Researcher: Which surface of the target, a plasmid stabilization protein from Bacteroidia, does this nanobody cover?

The target sequence is: MSYPVRYSTRAYTEYEEILEYVFENFGANVAAKIDRYFEEMIDHIAVNPYLYPYSNKKKNLRRCVISSQTTLYYRFNGEYVELASFRGNRMNPETLSL

The starting nanobody is: QVQLVESGGGLVQAGGSLRLSCAVSGRTSSLKRMGWFRQAPGKEREFVAGIYVKFGFTYVADSAKGRFTISRDNAKNSVYLQMDSLKPEDTALYYCAAQDGLEVRLRDSVEGYNYWGQGTQVTVSS

Backbone model:
Amino acid sequence: MSYPVRYSTRAYTEYEEILEYVFENFGANVAAKIDRYFEEMIDHIAVNPYLYPYSNKKKNLRRCVISSQTTLYYRFNGEYVELASFRGNRMNPETLSL
Amino acid sequence: QVQLVESGGGLVQAGGSLRLSCAVSGRTSSLKRMGWFRQAPGKEREFVAGIYVKFGFTYVADSAKGRFTISRDNAKNSVYLQMDSLKPEDTALYYCAAQDGLEVRLRDSVEGYNYWGQGTQVTVSS
Repeated sequence: MSYPVRYSTRAYTEYEEILEYVFENFGANVAAKIDRYFEEMIDHIAVNPYLYPYSNKKKNLRRCVISSQTTLYYRFNGEYVELASFRGNRMNPETLSL
Repeated sequence: QVQLVESGGGLVQAGGSLRLSCAVSGRTSSLKRMGWFRQAPGKEREFVAGIYVKFGFTYVADSAKGRFTISRDNAKNSVYLQMDSLKPEDTALYYCAAQDGLEVRLRDSVEGYNYWGQGTQVTVSS
């Protein structure tokens, strides 16, 4: 059994920015593989939202390192998972405003 | 709020080709993926091919790989399935399907798609 998963508007925009970068620099085949890999990682969270540790317990924010270049921040409220932000290593961490 | 209308089905000889079309209307700006599924008599609906709407990269089921191509015409809000080298086992009712972007959904399963057309029949004679 798995929980519903939803993107916040910010997370969806950031997800597509990652795919756009991959598509432009590495092509459609690589972009499709990255999209599949992210789907698999998100499914692990959907099955067990407690799998990854808090990055900020007060904000109910958990942190999943998806790859060496990308980190996913998410929340779980007992009913569904909200993907809060996707952050790449190229982004300045200080601009993260979750 | 999203309507999908398939066309282009029909009767074709084995080895032949058909091109299916799916006209998309309504609130289309939030769609993440579109795809084609099929259901043969007595079988469950199965994934055939899909496309990520914004970027155009595609996913094709093993049974259709090398023979079927999904594409999209951005100007016409239409998705196509080009089916080549058709076999009698490709006989099925073919459905166009779409999924919203903000809910995370599986790209290649019936459960991942929340908008469906009524289907178009493809019959491949030997």

Modeller: It covers a helical face and an adjoining strand. On the target, Leu19, Phe23 and several alanines form a nonpolar patch among the acidic Glu16, Glu20, Asp35, Glu39 and Asp43, while the strand exposes backbone at Val5 and Tyr7. Numbering is sequential along each chain, not by an antibody scheme. All structures and effects on binding here are computed, not measured.

Researcher: What does the binder mutation Y52K do?

Modeller: Tyr52, in CDR2, hydrogen-bonds to target Glu16 and rests against Leu19 and Asp35. Lysine gives a predicted loss. It forms salt bridges with target Asp35 and Glu39, but the pose shifts and binder Arg33 trades Asp35 for Glu39. Charge pairing apparently cannot replace the ring's packing.

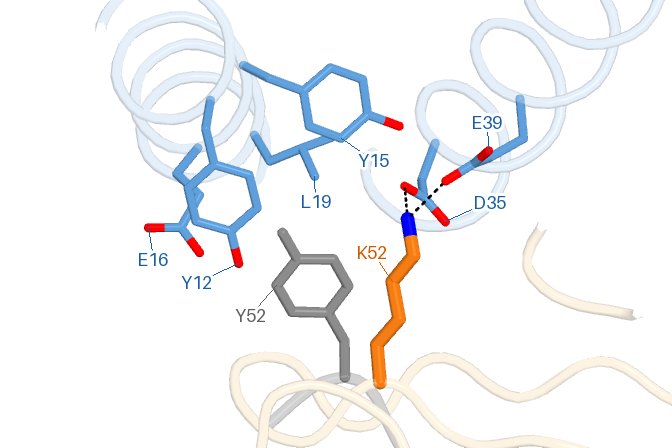
Y52K, with the old side chain gray, the new one orange, and target residues including Glu16, Leu19, Asp35 and Glu39 blue. Throughout, dashed lines are the polar contacts of just the one model drawn; the text goes by what most predictions agree on, which may be fewer bonds.

Researcher: And Y52L+L106I?

Modeller: This also changes Leu106 in CDR3, which lies against target Glu39. The design comes out far behind in the prediction. Leu52 only grazes target Tyr15 and Asp35, and Ile106 holds no steady contact. Both sites seem to lose packing, so neither takes the blame alone.

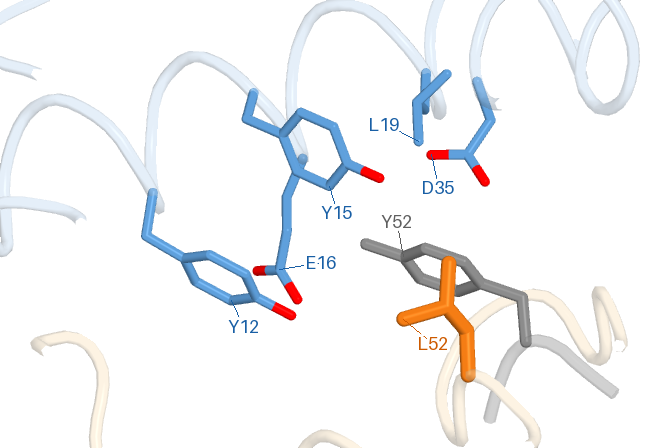
Y52L near target Tyr15, Glu16, Leu19 and Asp35.

Researcher: What about R33Q+L106I?

Modeller: Arg33, in CDR1, pairs with target Asp35, and Leu106 touches Glu39. The predicted loss is large. Neither replacement keeps a steady contact. Removing a positive charge from this acidic face plausibly hurts, though isoleucine may contribute.

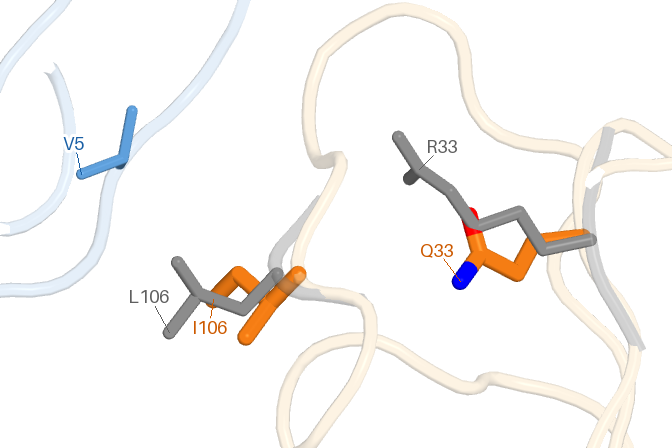
R33Q+L106I with target Val5, the old binder overlaid on the new pose.

Researcher: How does G101M+L106R fare?

Modeller: Gly101, in CDR3, only brushes target Tyr7 and Tyr12, while Leu106 meets Glu39. The prediction is about level, so the starting design remains the current lead. Met101 reaches target Tyr12 and Arg106 pairs with Asp43. Those additions may be offset as binder Lys32 loses its hydrogen bond to target Tyr7, and binder Arg107 its salt bridge to Glu39.

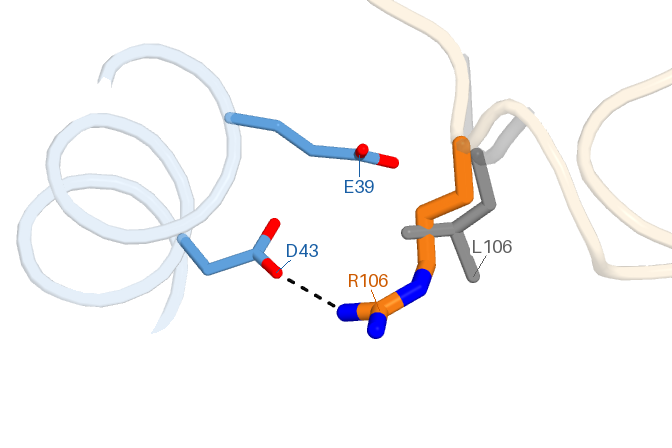
L106R beside target Glu39 and Asp43.

Researcher: And G101E+V104P?

Modeller: Besides the lightly engaged Gly101, this replaces Val104, which hydrogen-bonds backbone to backbone with target Val5 and nestles against Val5, Tyr7 and Ile42. A large predicted loss follows. Glu101 touches target Tyr12, but Pro104 keeps only Tyr7. Proline has no backbone amide hydrogen to donate, so broken strand pairing is a likely cause, although the glutamate's effect isn't separated.

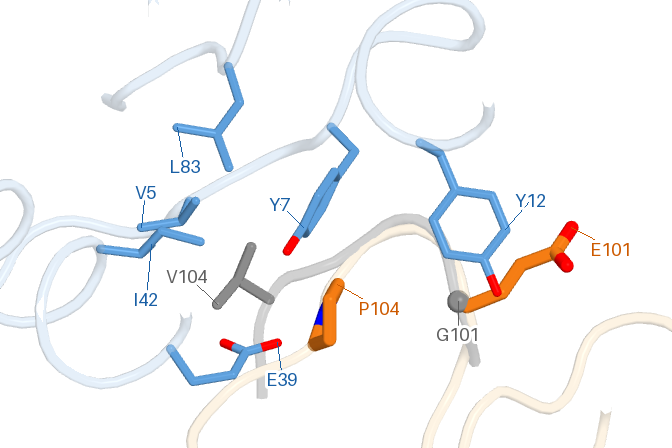
G101E+V104P near target Val5, Tyr7, Tyr12 and Ile42.

Researcher: What happens with F55M?

Modeller: Phe55, in CDR2, lies across target Glu16, Leu19 and Glu20. Methionine falls far behind in the prediction. No reliable pose emerges, so contacts cannot explain the result.

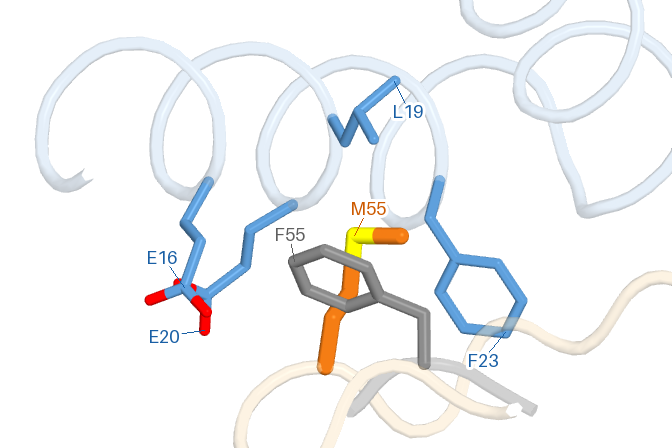
F55M with target Glu16, Leu19, Glu20 and Phe23.

Researcher: What about Q99R?

Modeller: Gln99, in CDR3, has no stable contact with the target. Arginine brings a predicted gain, and this design becomes the current lead. Arg99 forms a salt bridge with target Glu39, which binder Arg33 now also reaches. The longer, positive side chain probably puts an idle position to use against the acidic helix.

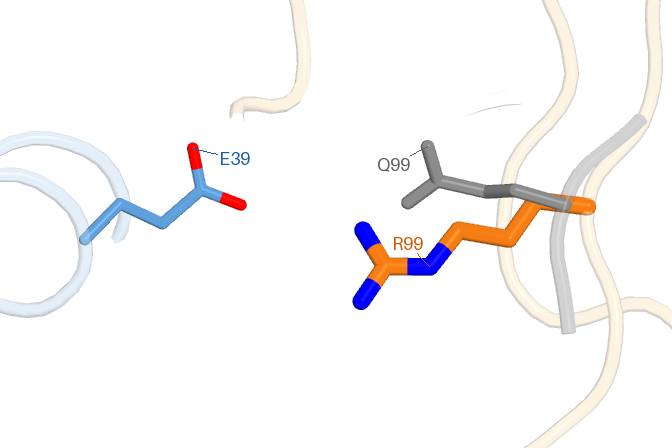
Q99R beside target Glu39.

Researcher: How does Y52F+L106W do on that background?

Modeller: Tyr52 now hydrogen-bonds to target Tyr12 and Glu16 and touches Leu19, while Leu106 still meets Glu39. The pair gives a large predicted loss. The binder cannot be placed confidently. Tryptophan may be too bulky, but there are no contacts to confirm that.

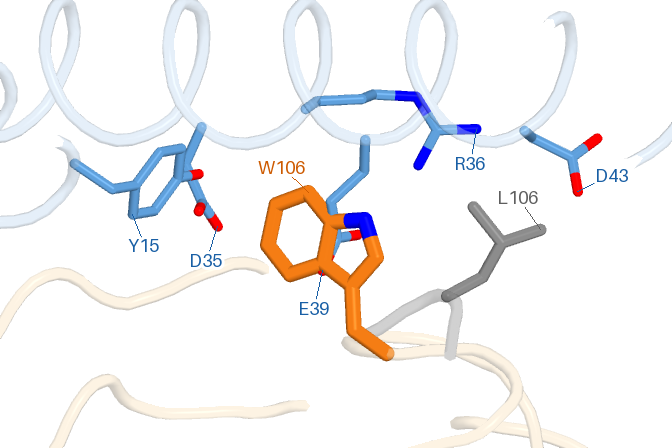
L106W overlaid on the earlier pose, near target Arg36, Glu39 and Asp43.

Researcher: And Y52F alone?

Modeller: It removes the hydroxyl that bonds to target Tyr12 and Glu16. The prediction is essentially unchanged, and the current lead keeps tyrosine. Phe52 still touches target Leu19, suggesting that the ring matters more than the hydroxyl. It also points to tryptophan, alone or in combination, as the previous design's problem.

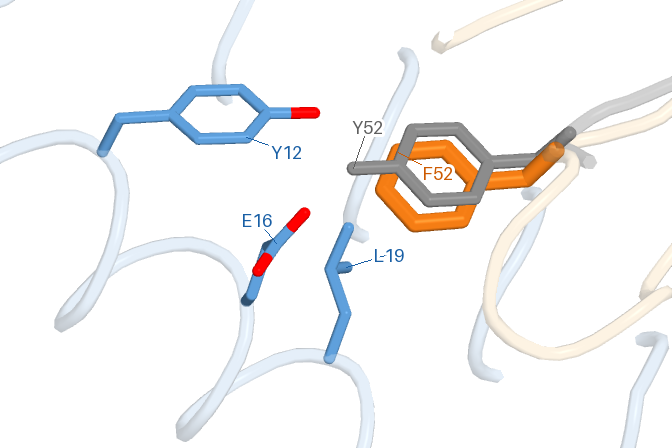
Y52F among target Tyr12, Glu16 and Leu19.

Researcher: What does G101I+V104A do?

Modeller: In the current lead, Gly101 has no steady contact, while Val104 pairs with the backbone of target Val5 and touches Val5 and Tyr7. This design comes out ahead in the prediction, so both mutations join Q99R. Ile101 leans on target Tyr12. Ala104 keeps the backbone bond and fits against Val5, Arg6 and Tyr7. Added packing with intact strand pairing may explain it, though neither mutation is isolated.

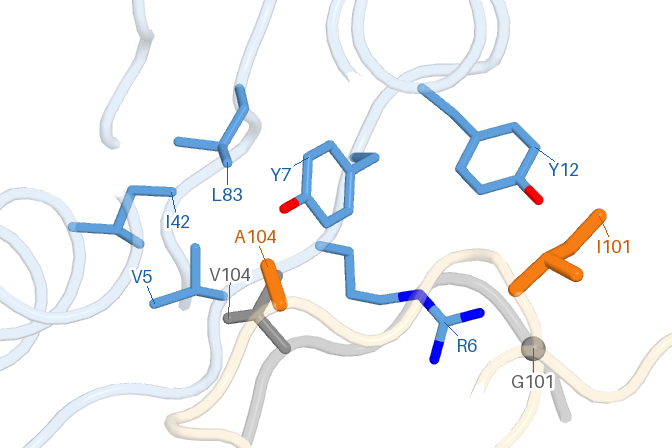
G101I+V104A near target Val5, Arg6, Tyr7 and Tyr12.

Researcher: And Y52K+F55L?

Modeller: Tyr52 contacts target Glu16 and Leu19, and Phe55 covers Leu19, Glu20 and Phe23. The result is a predicted loss. Lys52 scarcely reaches the target, and Leu55 keeps Leu19 and Glu20 but not Phe23. Given lysine's earlier showing, the missing ring at 52 is a reasonable suspect.

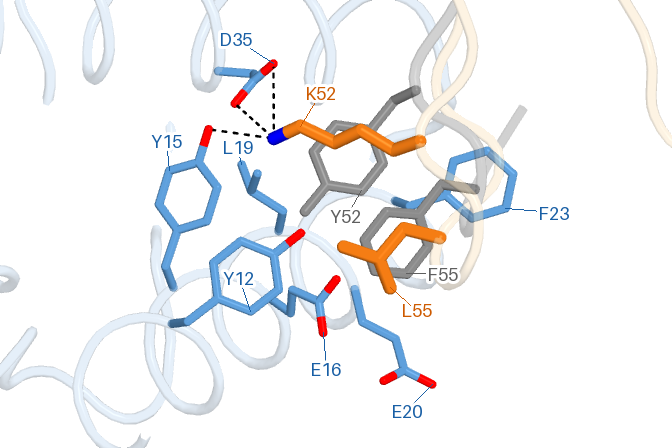
Y52K+F55L with target Glu16, Leu19, Glu20 and Phe23.

Researcher: What about Y52K+N114D?

Modeller: Tyr52 has those same partners, and Asn114 in CDR3 has no steady one. The prediction puts this far behind the current lead. Lys52 bonds to target Tyr15, Asp35 and Glu39, but binder Arg33 loses Asp35, and Asp114 stays unengaged. Lysine may be competing for an acid that is already paired.

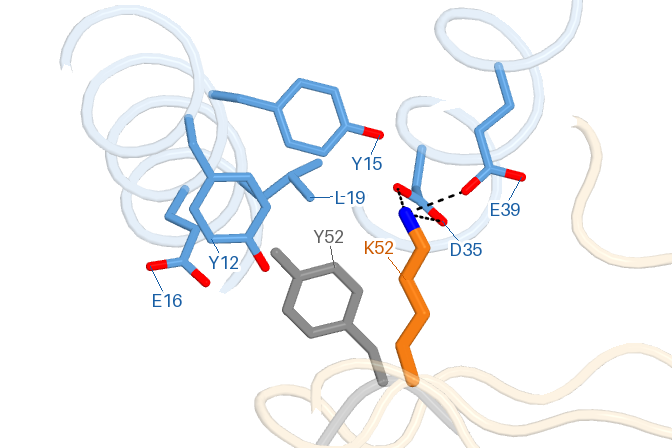
Y52K near target Tyr15, Asp35 and Glu39.

Researcher: How does F57I+R107D fare?

Modeller: Phe57, in CDR2, spans target Leu19, Ala28, Ala31, Ala32 and Asp35. Arg107, in CDR3, pairs with target Asp35, bonds to the backbone of Ala32 and touches Arg36 and Glu39. The predicted loss is large. Ile57 covers a smaller patch at target Phe23, Ala31 and Ala32, and Asp107 puts a negative charge beside Glu39. Reduced packing and repulsion could both contribute.

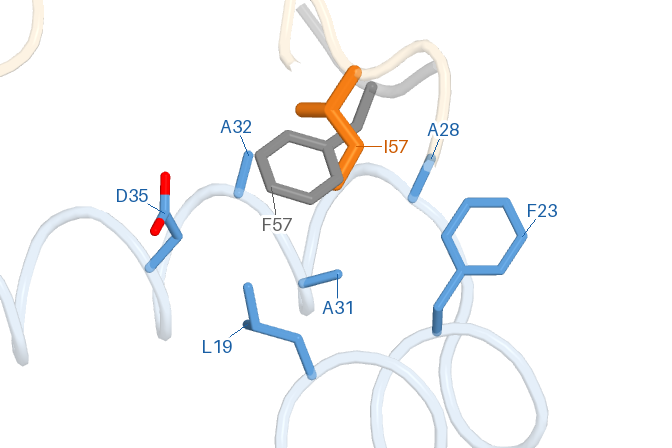
F57I with target Leu19, Phe23, Ala31 and Ala32.

Researcher: And Y52K by itself on the current lead?

Modeller: Giving up the tyrosine's contacts with target Glu16 and Leu19 produces a large predicted loss, even without N114D. Lys52 again pairs with target Asp35 and Glu39, while binder Arg33 loses Asp35 and binder Phe57 leaves target Ala28. The new salt bridges seem to come at their neighbours' expense. Binder Tyr59 gains a hydrogen bond to target Asp35, and binder Arg105 reaches target Asp43 and Ala46, but these contacts apparently don't compensate.

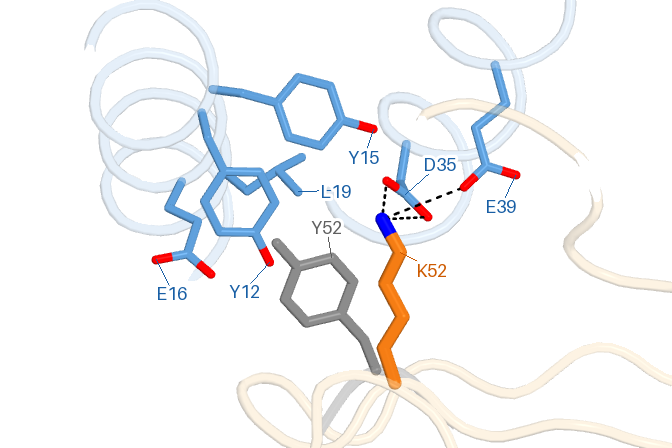
Y52K among target Glu16, Leu19, Asp35 and Glu39.

Researcher: What about R33H+D108E?

Modeller: Arg33 bridges target Asp35 and Glu39, while Asp108 in CDR3 just skims Arg36. This comes out behind in the prediction. Glu108 gains a salt bridge to target Arg36, but His33 offers only a hydrogen bond to Asp35. Shorter and mostly neutral, histidine probably serves those acids less well.

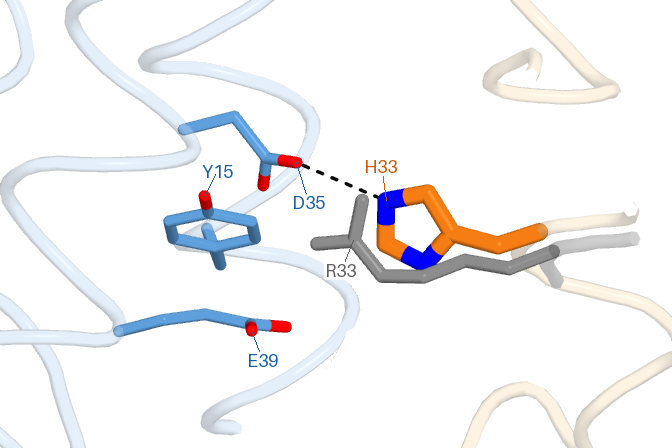
R33H near target Tyr15, Asp35 and Glu39.

Researcher: And F57L?

Modeller: Phe57 stretches from target Leu19 across the alanines to Asp35. Leucine gives a predicted loss. It touches target Phe23, Ala28 and Ala31, and binder Arg107 loses its bonds to Ala32 and Asp35. This patch seems to suit a broad, flat ring.

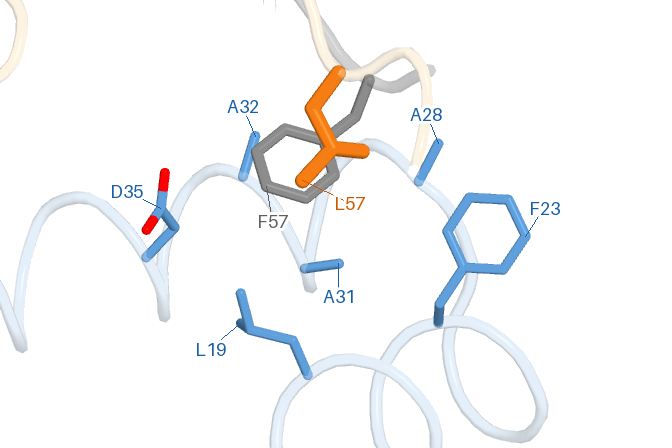
F57L with target Phe23, Ala28, Ala31 and Ala32.

Researcher: What happens with R105D+L106I?

Modeller: Arg105, in CDR3, hydrogen-bonds to target Ser2 and touches Val5, while Leu106 meets Glu39 and Asp43. The design drops far behind in the prediction, with no dependable pose to interpret. Aspartate might be repelled by nearby acids, but every design containing L106I has fared poorly.

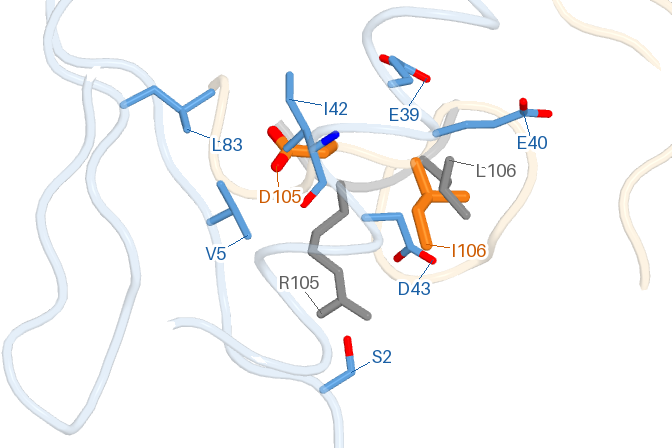
R105D+L106I overlaid on the earlier pose, near target Ser2, Val5, Glu39 and Asp43.

Researcher: And Y52F+F55L?

Modeller: Tyr52 bonds to target Glu16 and touches Leu19, and Phe55 covers Leu19, Glu20 and Phe23. The pair yields a predicted gain and becomes the current lead. Phe52 and Leu55 keep those packing partners without the hydrogen bond, while binder Lys54 settles against target Glu16 and binder Phe57 reaches Phe23. CDR2 may fit more snugly. Y52F was neutral earlier, but F55L never appears alone, so the gain may need both.

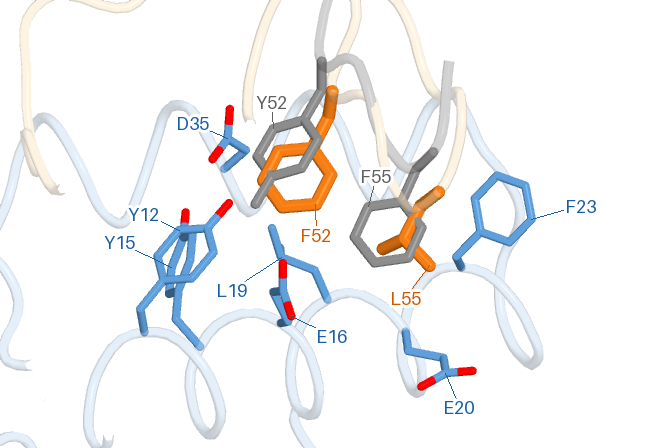
Y52F+F55L with target Glu16, Leu19, Glu20 and Phe23.

Researcher: Which design is best overall?

Modeller: Y52F+F55L+Q99R+G101I+V104A finishes far ahead of the start in the prediction, with a confidently modelled interface.

Its sequence is: QVQLVESGGGLVQAGGSLRLSCAVSGRTSSLKRMGWFRQAPGKEREFVAGIFVKLGFTYVADSAKGRFTISRDNAKNSVYLQMDSLKPEDTALYYCAARDILEARLRDSVEGYNYWGQGTQVTVSS

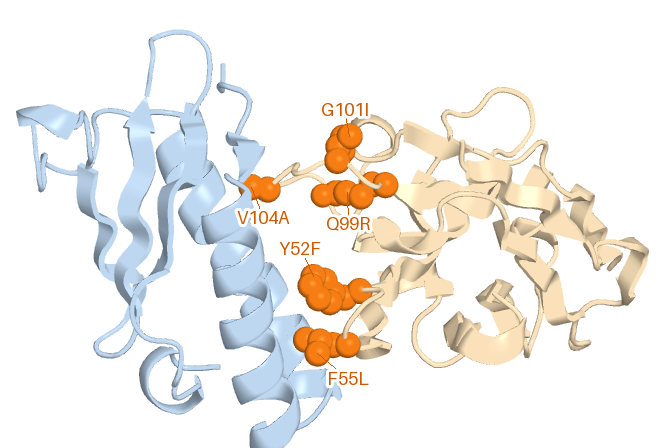
The whole final complex, with the target pale blue, the binder pale orange and the mutated side chains as orange spheres.

Researcher: What does this target want from a binder?

Modeller: The predictions favor nonpolar CDR2 side chains over target Leu19, Phe23 and the alanines: an aromatic ring at binder position 52, phenylalanine at 57, and phenylalanine or, alongside Phe52, leucine at 55. They favor backbone pairing of binder 102 and 104 with target Tyr7 and Val5, with alanine sufficient at 104 when accompanied by Ile101. They also favor arginines at binder 33, 99, 105 and 107 near target Asp35, Glu39 and Asp43, although neither Arg99 nor Ile101 keeps a steady contact in the final model.

They disfavor lysine at 52, methionine at 55 and leucine at 57. On the weaker evidence of paired mutations, they also argue against proline at 104, isoleucine or tryptophan at 106, aspartate at 105 or 107, and replacing Arg33.